Designing a minibinder for a Bacillus UPF0178 protein

How can a small protein cover a surface where oily side chains lie among polar and charged ones? Burying nonpolar groups is generally favorable, but a polar group stripped of water needs a new partner. That is the problem posed by this site on the Bacillus UPF0178 protein HMPREF1015_00302, which spans helices, loops and a strand. All structures and binding outcomes here are computed, and none has been measured.

The target sequence, possibly one domain of the protein: MNIFVDADSCPVKKEIISLANEYDLNVFFVASYKHQPSEEIGGIWKYVDSHFQAVDLFIVNHLQKGDLLITQDIGLASLATSKGGYAFSPRGNQYSESEMAYILDIRHLQAKARRSGRFEKGARPFTDADRKQFLKKVRRFLSKYEG

The starting binder, 80 residues long: SNILLGGVEWEKLSEEQRRKYMFLNYTNMGVLFALFFTRVKIRREEKKGNYGKKYRELKELEKMLEKISAFLEREIKKFQ

This is the structural model for those sequences.
């Protein structure tokens, strides 16, 4: 199992590194050149073009069956699932097929209704409690996968 | 040194190779989306216990999409 991270919008990078070290897993942080971090975090960093969905293309082309993906992007999560991967949000929730299908259908309808502007649901600020929940939920999955 | 796009050195590709590479990648992403929704429909039929003509057609579509994606992935890998 390798871990792929859609790093441009991931608030739990240090938590991912901690889990990867605990389970001896490789982490690939995939980011556009525009979002290089100011401090060293660890993991293997893959910098891609900011155009042509280059982050998505890199992940789709390298993720294998049984790999883990951390992303906020439901579209990318569905592609990873099609390849036999496991997709989690940065809040630690595993994306289910029924949830992804429902959300993707709703996003289409909402985009159609809001053509004058981009639809964006207000996300709650990311807290230390969210980080703890991410660690707890993903550790539970990894322990079951290893075991 | 080079900008990666899908895991290849973009700068080393000709314009014709770049167009083919992008066509293969976007086509495969579309196939993978179709495969995702096909499997959702299959699981809905299985939950209902419906293994008739519609279910068999969905399973054949799943197999076809899997083969198409496998072919596209092999073609994409040739650019590495």
């Amino acid at each position: 199992m390798n871990i792929f991270v859609d790093a441009d919008s991931c608030p739990v990078k240090k938590e991912i590194i901690s889990l990867a070290n605990e389970y001896d897993l490789n982490v690939f942080f995939v980011a556009s050149y525009k979002h290089q971090p100011s401090e060293e975090i660890g993991g293997i960093w893959k910098y891609v073009d900011s155009h042509f969905q280059a982050v998505d293309l890199f992940i789709v082309n390298h993720l294998q069956k049984g790999d883990l993906l951390i992303t906020q992007d439901i579209g990318l999560a569905s592609l990873a699932t099609s390849k036999g991967g496991y997709a989690f949000s940065p809040r630690g929730n595993q994306y289910s097929e029924s949830e992804m299908a429902y959300i993707l259908d709703i996003r289409h309808l909402q985009a159609k209704a809001r053509r004058s502007g981009r639809f964006e649901k207000g996300a709650r600020p990311f807290t230390d409690a969210d980080r703890k929940q991410f660690l707890k939920k993903v550790r539970r999955f990894l322990s079951k996968y290893e075991g | 040194s080079n900008i990666l796009l899908g895991g290849v050195e973009w700068e080393k590709l000709s314009e014709e190779q770049r167009r083919k590479y992008m066509f293969l990648n976007y086509t495969n992403m579309g196939v993978l989306f179709a495969l995702f929704f096909t499997r959702v429909k299959i699981r809905r039929e299985e939950k209902k216990g419906n293994y008739g003509k519609k279910y068999r057609e969905l399973k054949e579509l799943e197999k076809m999409l899997e083969k198409i994606s496998a072919f596209l992935e092999r073609e994409i890998k040739k650019f590495q």

The binder has a short strand followed by three helices, the second of which lies across the target. Each trial makes substitutions in the current lead, the best design so far, and is compared with it.

1. What do G7D and N25S do to binding? They are predicted to enhance it, and the variant becomes the current lead. In the binder's first helix, Gly7 grazes target Phe58 and His62, whereas Asp7 grazes Tyr47 and Val48. In the second helix, the smaller Ser25 keeps the hydrogen bond to target Asn61 but leaves Leu57. Binder Gly6 loses its backbone bond to Asn61, while binder Ile76 settles against that residue and Gln80 bonds to target His62. The gain may come from this rearrangement, and neither substitution can claim it alone.

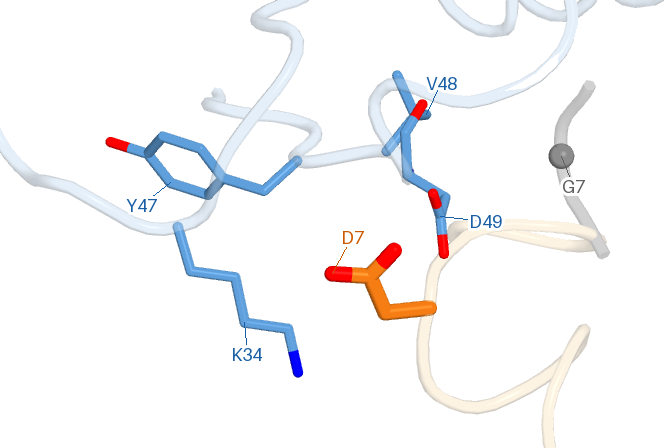
G7D near target Tyr47, Val48 and Asp49, with the old binder laid onto the new pose; in close-ups the old side chain is gray, the new one orange and target residues blue. Dashes in these pictures mark polar contacts in a single prediction; some don't hold up in repeat predictions, and the text doesn't count them.

2. Would a variant with S25L, L35M and F37S be preferred for engaging the target? No, the current lead is predicted to bind far better. Leu25 rests against target Leu57 and Asn61 but cannot hydrogen-bond through its side chain, and binder Tyr21 and Ile76 also lose Asn61. Further along the second helix, Ser37 abandons the nonpolar contact that Phe37 makes with target Ala101 and Leu104. Met35, like leucine, only skims target Ser82, so positions 25 and 37 are the likelier causes.

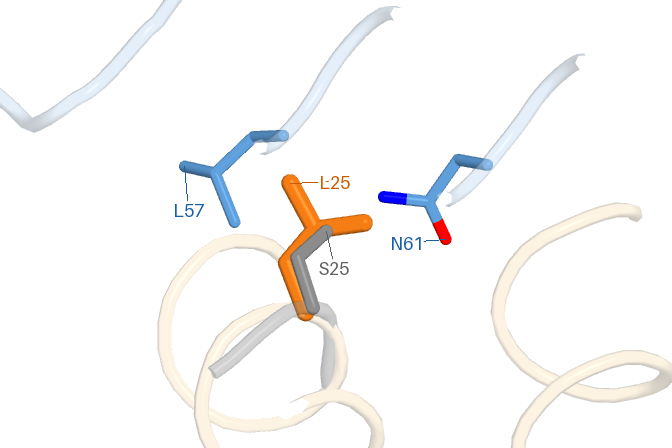
S25L beside target Leu57 and Asn61.

3. True or false: would L4E with R44E outperform the current lead? False, the two are predicted roughly to tie. Binder position 4, in the strand, has no lasting target contact as either residue, and Glu44 gives up only a glancing contact between Arg44 and target Ala101. Binder Leu5 and Gly6 pick up target His62 without evident benefit. The new charges probably stay in water, where they cost little.

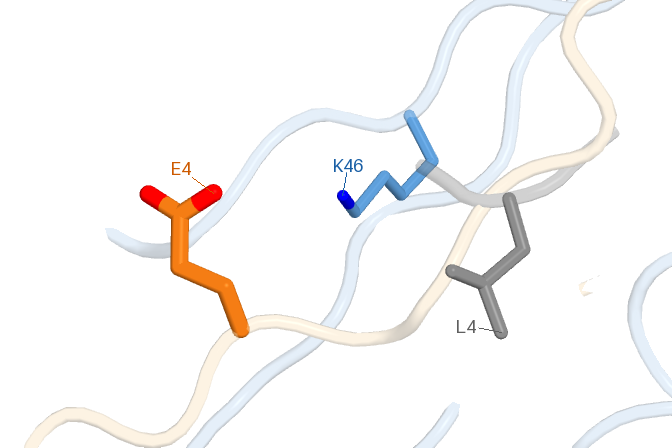
L4E near target Lys46, with the old binder laid onto the new pose.

4. How do I3V and R43I affect binding? They leave predicted binding about the same, so the current lead stays. Binder Val3 meets target Tyr33, where Ile3 has no settled partner. Late in the second helix, Ile43 hardly reaches target Glu97, with which Arg43 forms a salt bridge. Either that bridge is worth little, as is common for exposed ion pairs, or the new strand contact offsets its loss.

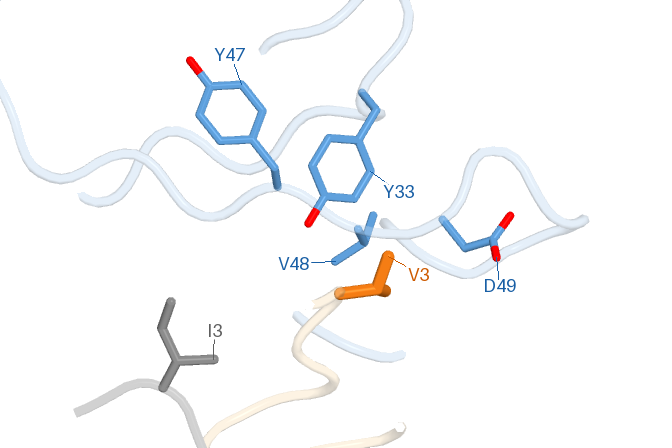
I3V near target Tyr33, Tyr47, Val48 and Asp49, with the old binder laid onto the new pose.

5. Is a variant with I3G, M29Q and L32F preferable to the current lead? No, its predicted binding is far weaker. Gly3, like isoleucine, stays clear of the target. Gln29 still lies against target Leu79, but brings a polar amide to a spot that methionine covers with a nonpolar chain. Phe32 keeps leucine's contacts with target Ser82 and Lys83 and adds Val60. No lost contact at these positions explains the drop, though burying the amide, crowding in the ring or loosening the strand could each contribute.

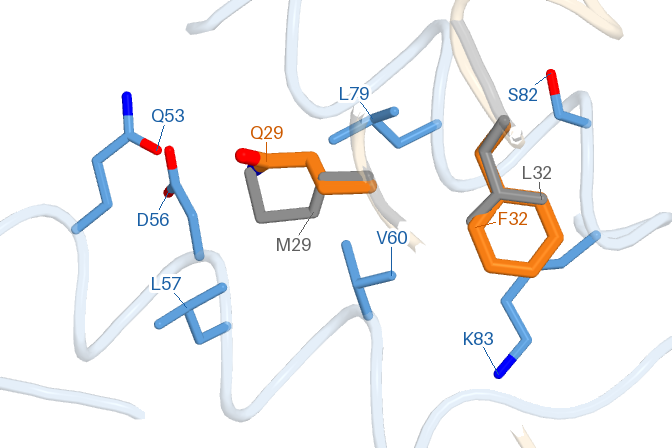
L32F and M29Q among target Leu57, Val60, Leu79, Ser82 and Lys83.

6. True or false: would I3A, D7L and L32M together beat the current lead? False, the variant is predicted to fall far short. Ala3 makes no lasting contact, and Leu7 brushes target Tyr33 instead of Tyr47 and Val48. Met32 extends leucine's reach to target Val60 and Leu79, yet binder Phe36 loses its backbone hydrogen bond to target Ser82, and binder Met22 leaves target Phe52. The longer side chain may unseat the helix, although the other two substitutions could share responsibility.

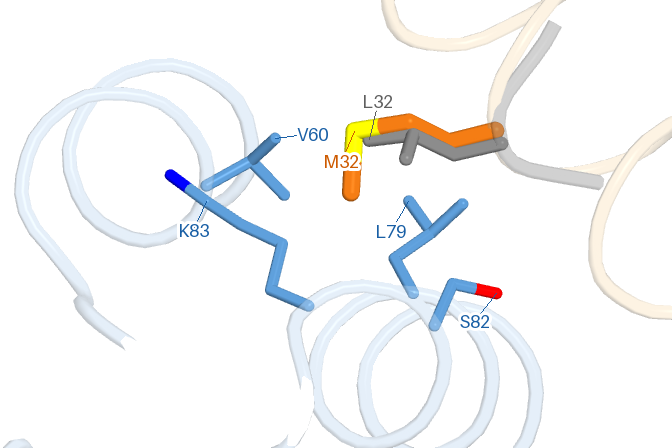
L32M among target Val60, Leu79, Ser82 and Lys83.

7. What happens to binding with F36Y, F37R and V40H? The prediction is a large loss. Binder Phe36 nestles among target Ser78, Thr81, Glu97, Met100 and Ala101, with its backbone bonded to Ser82. Tyr36 occupies much the same place, but bonds to the Glu97 backbone and loses the Ser82 bond. His40 keeps valine's contacts and adds a hydrogen bond to Glu97, while Arg37 leaves Ala101 and only grazes Leu104. The new polar bonds apparently cannot repay the loss of nonpolar cover.

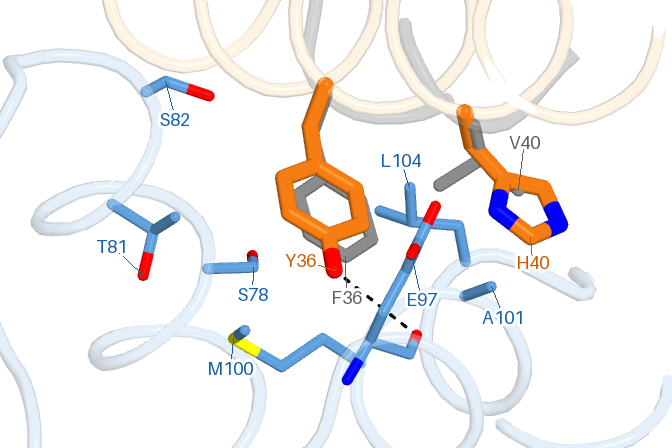
F36Y and V40H among target Ser78, Ser82, Glu97, Met100, Ala101 and Leu104.

8. Would the V8A and R43E variant be the better choice? No, the current lead is predicted to bind better. Binder position 8 stays off the target as valine or alanine, and binder Met22 loses target Phe52. Glu43 replaces the salt bridge to target Glu97 with two neighboring negative charges. Since the variant with neutral Ile43 ties, repulsion is a likelier explanation than the missing bridge alone.

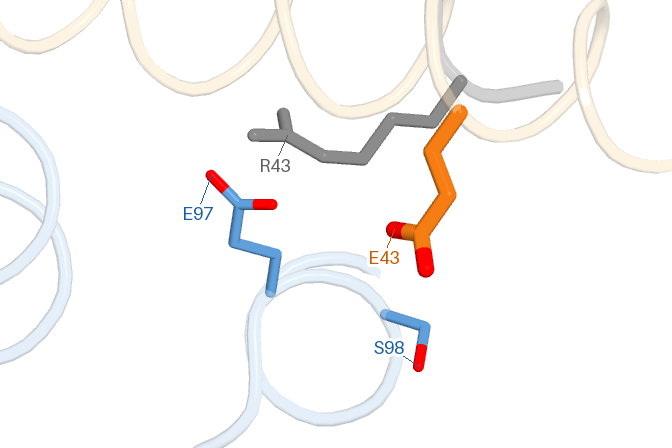
R43E beside target Glu97 and Ser98.

9. True or false: would L32E with L35M bind better than the current lead? False, it is expected to bind far worse. Glu32 retains the backbone bond to target Ser82, adds another hydrogen bond to it and still touches Lys83, but loses leucine's snug fit against Ser82. Binder Phe36 loses its own Ser82 bond, and Met22 leaves target Phe52. Met35 remains peripheral. Variants with phenylalanine, methionine and glutamate at binder position 32 all fare badly, suggesting that leucine's branched, nonpolar shape matters, although none tests the position alone.

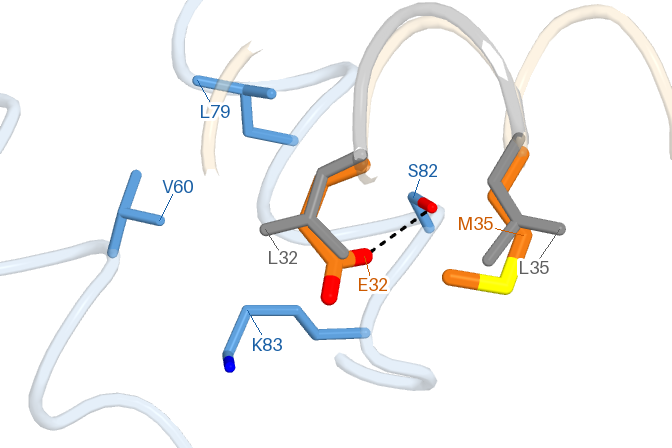
L32E and L35M near target Val60, Leu79, Ser82 and Lys83.

10. What effect do K53E and I76L have? Predicted binding is essentially unchanged, and neither is kept. Both lie in the binder's third helix. Position 53 does not engage the target with either charge, and Leu76 touches target Asn61 more lightly than Ile76 does. That contact seems to tolerate some loosening.

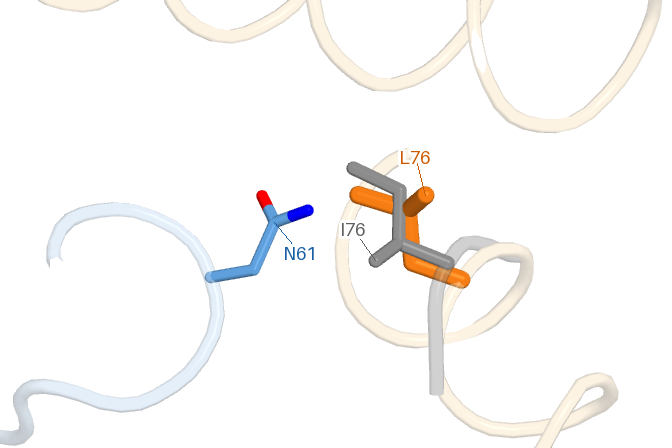
I76L beside target Asn61.

11. Should a variant with G6V, Y26K and F36H be preferred? No, the current lead is far ahead in predicted binding. Binder Tyr26 bonds to the backbone of target Phe52 and leans on Leu57, whereas Lys26 merely skims Leu57. The smaller, more polar His36 retains only target Ser78 and Met100, and binder Phe37 and Val40 also lose contacts. Val6 brushes target Tyr33 and Lys46 instead of Val48, and binder Leu5 gains a backbone bond to target Trp45. That gain seems too small to offset disturbing two aromatic anchors.

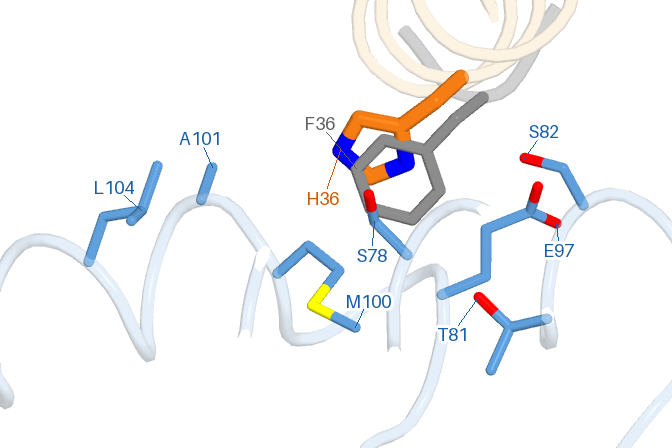
F36H among target Ser78, Thr81, Ser82, Glu97, Met100 and Ala101.

12. True or false: would V8T with S25M outperform the current lead? False, it is predicted to underperform. Thr8, like valine, is away from the interface. Met25 lies against target Leu57 and Asn61 but lacks serine's hydrogen bond, while binder Tyr21 loses its bond to Asn61 and Gln80 its bond to target His62. As with Leu25, a larger nonpolar side chain appears to disrupt the polar contacts around Asn61.

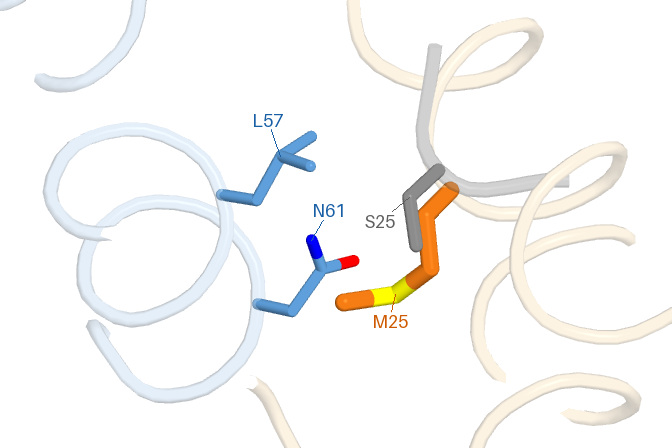
S25M beside target Leu57 and Asn61.

13. What do L5N, V8A and M22L do to binding? They improve it in the prediction, and this variant becomes the current lead. Binder position 5 moves from grazing target Phe58 to grazing Lys46, and Ala8 remains out of contact. Leu22 gives up methionine's contact with target Phe52 and most of that with Leu57, so these appear dispensable here. Binder Gly6 gains a backbone-to-backbone hydrogen bond with target Tyr47. Better pairing along the target's strand may explain the gain, but no single substitution is isolated as its cause.

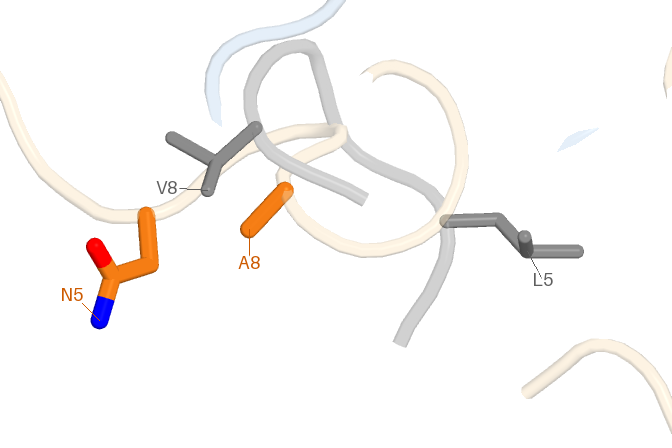
L5N and V8A, with the old binder laid onto the new pose and no target residue close enough to be drawn.

14. Would Y21A, E73Y and Q80Y make a better binder? No, the prediction favors the current lead. Ala21 cannot supply tyrosine's hydrogen bond to target Asn61. In the third helix, Tyr73 trades the salt bridge with target Lys83 for contact with Asn61. At the binder's end, Tyr80 keeps the contact with target His62 and both touches and bonds to Asn61. The added rings apparently do not make up for the lost polar pairings.

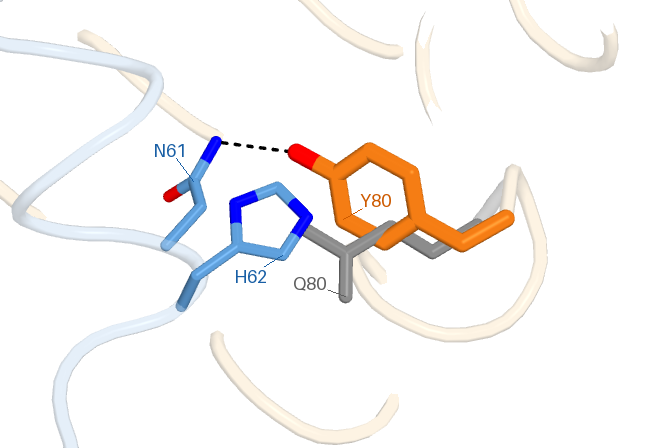
Q80Y beside target Asn61 and His62.

15. True or false: would W10M with E73D surpass the current lead? True, it is predicted to bind better, and it takes over as the current lead. In the first helix, flexible Met10 rests against target His51, where bulky Trp10 has no lasting contact. The shorter Asp73 preserves the salt bridge to target Lys83. Binder Leu4 also meets target Lys46, Asn5 bonds to target Tyr33, and Glu9 bonds to target His62. With the new contacts clustered there, the front of the binder probably sits better, though the two substitutions are not tested apart.

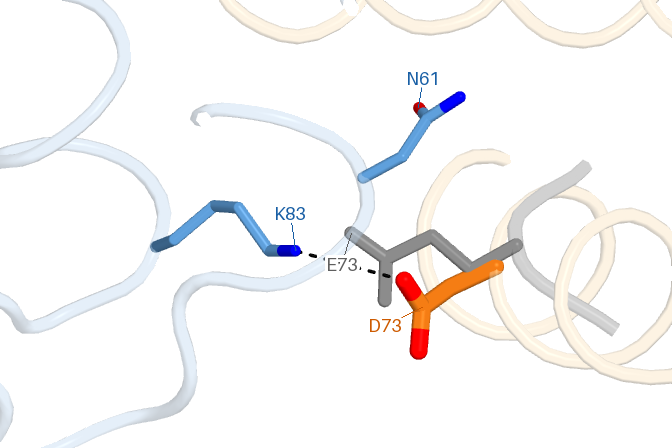
E73D near target Asn61 and Lys83.

16. How does binding respond to L4F and D73Q? It is predicted to stay about level, so neither is adopted. Binder Phe4 keeps leucine's backbone bonds to target Trp45 and Tyr47 and its contact with Lys46, and adds Ile44. Such strand pairing uses main-chain atoms, so it can survive a change of side chain. Neutral Gln73 loses the salt bridge to target Lys83, and binder Gln80 loses its bond to target His62. These losses are either minor or balanced by the larger ring.

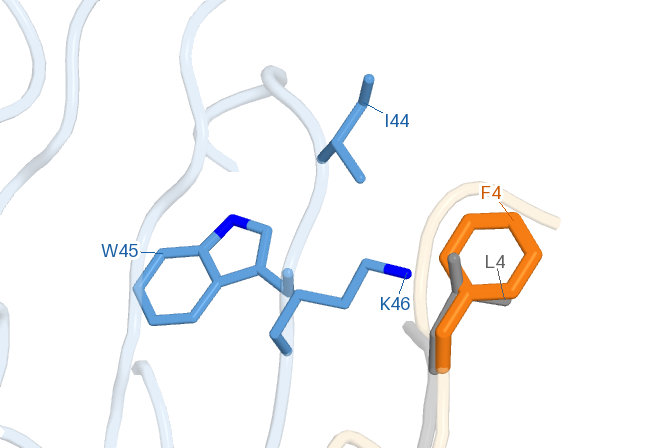
L4F alongside target Ile44, Trp45 and Lys46.

17. Is a variant with D7Y and F36E preferable? No, it is expected to bind far less well. Tyr7 still touches target Val48 but lacks aspartate's hydrogen bond to the Asp49 backbone, and binder Asn5 and Met10 lose their partners. Glu36 only skims the pocket that phenylalanine fills, loses the Ser82 backbone bond and brings negative charge toward target Glu97. Both ends of the interface suffer, so either substitution could be responsible.

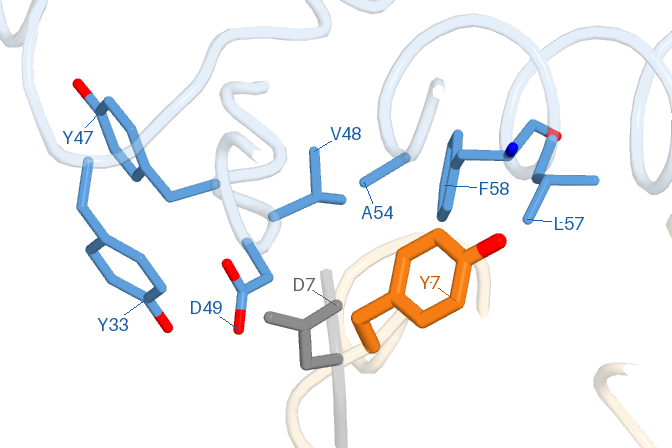
D7Y near target Tyr33, Tyr47, Val48 and Asp49.

18. True or false: would R18G with R43E outdo the current lead? False, its predicted binding is weaker. Glu43 again sets a like charge beside target Glu97, consistent with repulsion. Binder position 18 has no lasting target contact either way, but glycine tends to destabilize helices. That might bear on why binder Asn2 and Leu4 lose their backbone bonds to target Trp45, a distant change that the local contacts do not explain.

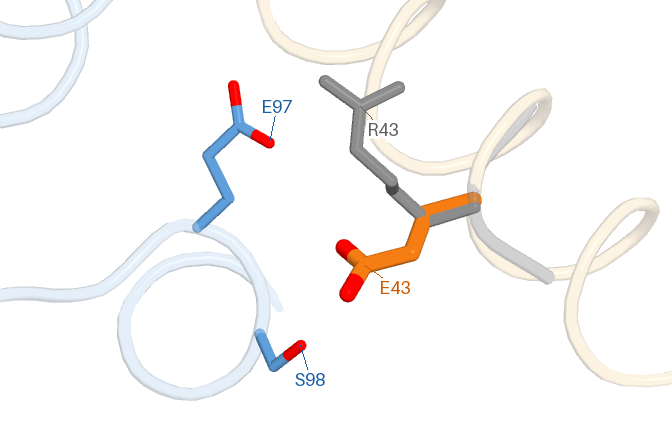
R43E near target Glu97 and Ser98.

19. What do N5D, F33H and F36V do to binding? They are predicted to impair it greatly. Asp5 keeps the hydrogen bond to target Tyr33. His33 stays on target Leu79 but no longer covers Gly75 as phenylalanine does, and Val36 retains only target Ser78. Binder Leu32 also loses its backbone bond to target Ser82. Valine is nonpolar, so this result suggests that the pocket needs size as well as oiliness, although His33 may contribute to the loss.

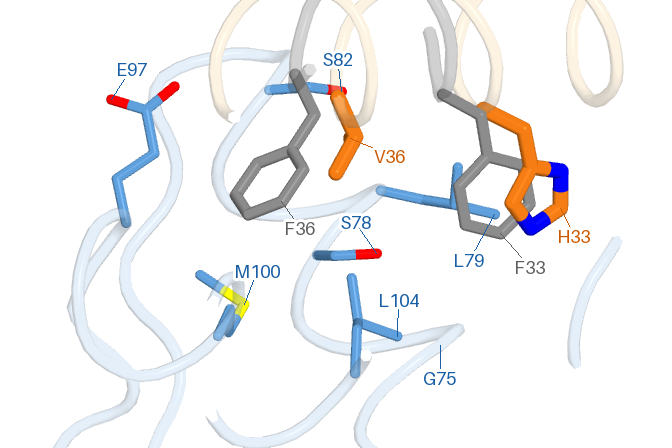
F36V and F33H among target Gly75, Ser78, Leu79, Ser82, Met100 and Leu104.

The best design overall is the one from trial 15, carrying L5N, G7D, V8A, W10M, M22L, N25S and E73D. It is predicted to bind far better than the starting design, and its interface is modelled with confidence.

Its sequence: SNILNGDAEMEKLSEEQRRKYLFLSYTNMGVLFALFFTRVKIRREEKKGNYGKKYRELKELEKMLEKISAFLDREIKKFQ

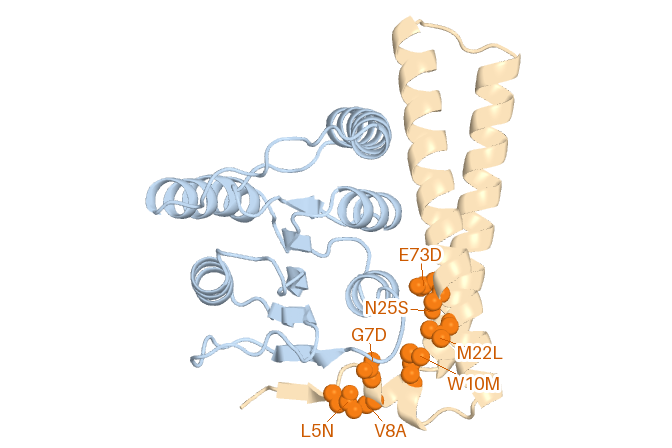
The final complex, with the target pale blue, the binder pale orange and side chains that differ from the start as orange spheres.

What does this target want from a binder? The predictions favor a nonpolar face on the binder's second helix: Met29 on target Val60 and Leu79, Leu32 against Ser82 and Lys83, Phe33 over Gly75 and Leu79, Phe37 on Leu104, and Val40 on Glu97 and Ala101. At its center is binder Phe36, in the pocket around target Ser78, Met100 and Ala101. Every variant that makes this face more polar or reshapes it is predicted to bind far worse, though each carries several substitutions.

Beside that face, the predictions favor hydrogen-bonding side chains: binder Tyr21 and a small Ser25 for target Asn61, and binder Tyr26 for the backbone of target Phe52. They also favor a binder strand paired with target Trp45 and Tyr47, followed by Asp7 bonding to the target Asp49 backbone and Met10 against target His51. The salt bridges from binder Arg43 and Asp73 seem more negotiable, as do the side chains at binder positions 4, 44, 53 and 76. The predictions argue against a bulky nonpolar residue at binder position 25, a negative charge facing target Glu97, and any trade of the nonpolar core's fit for extra polar contacts.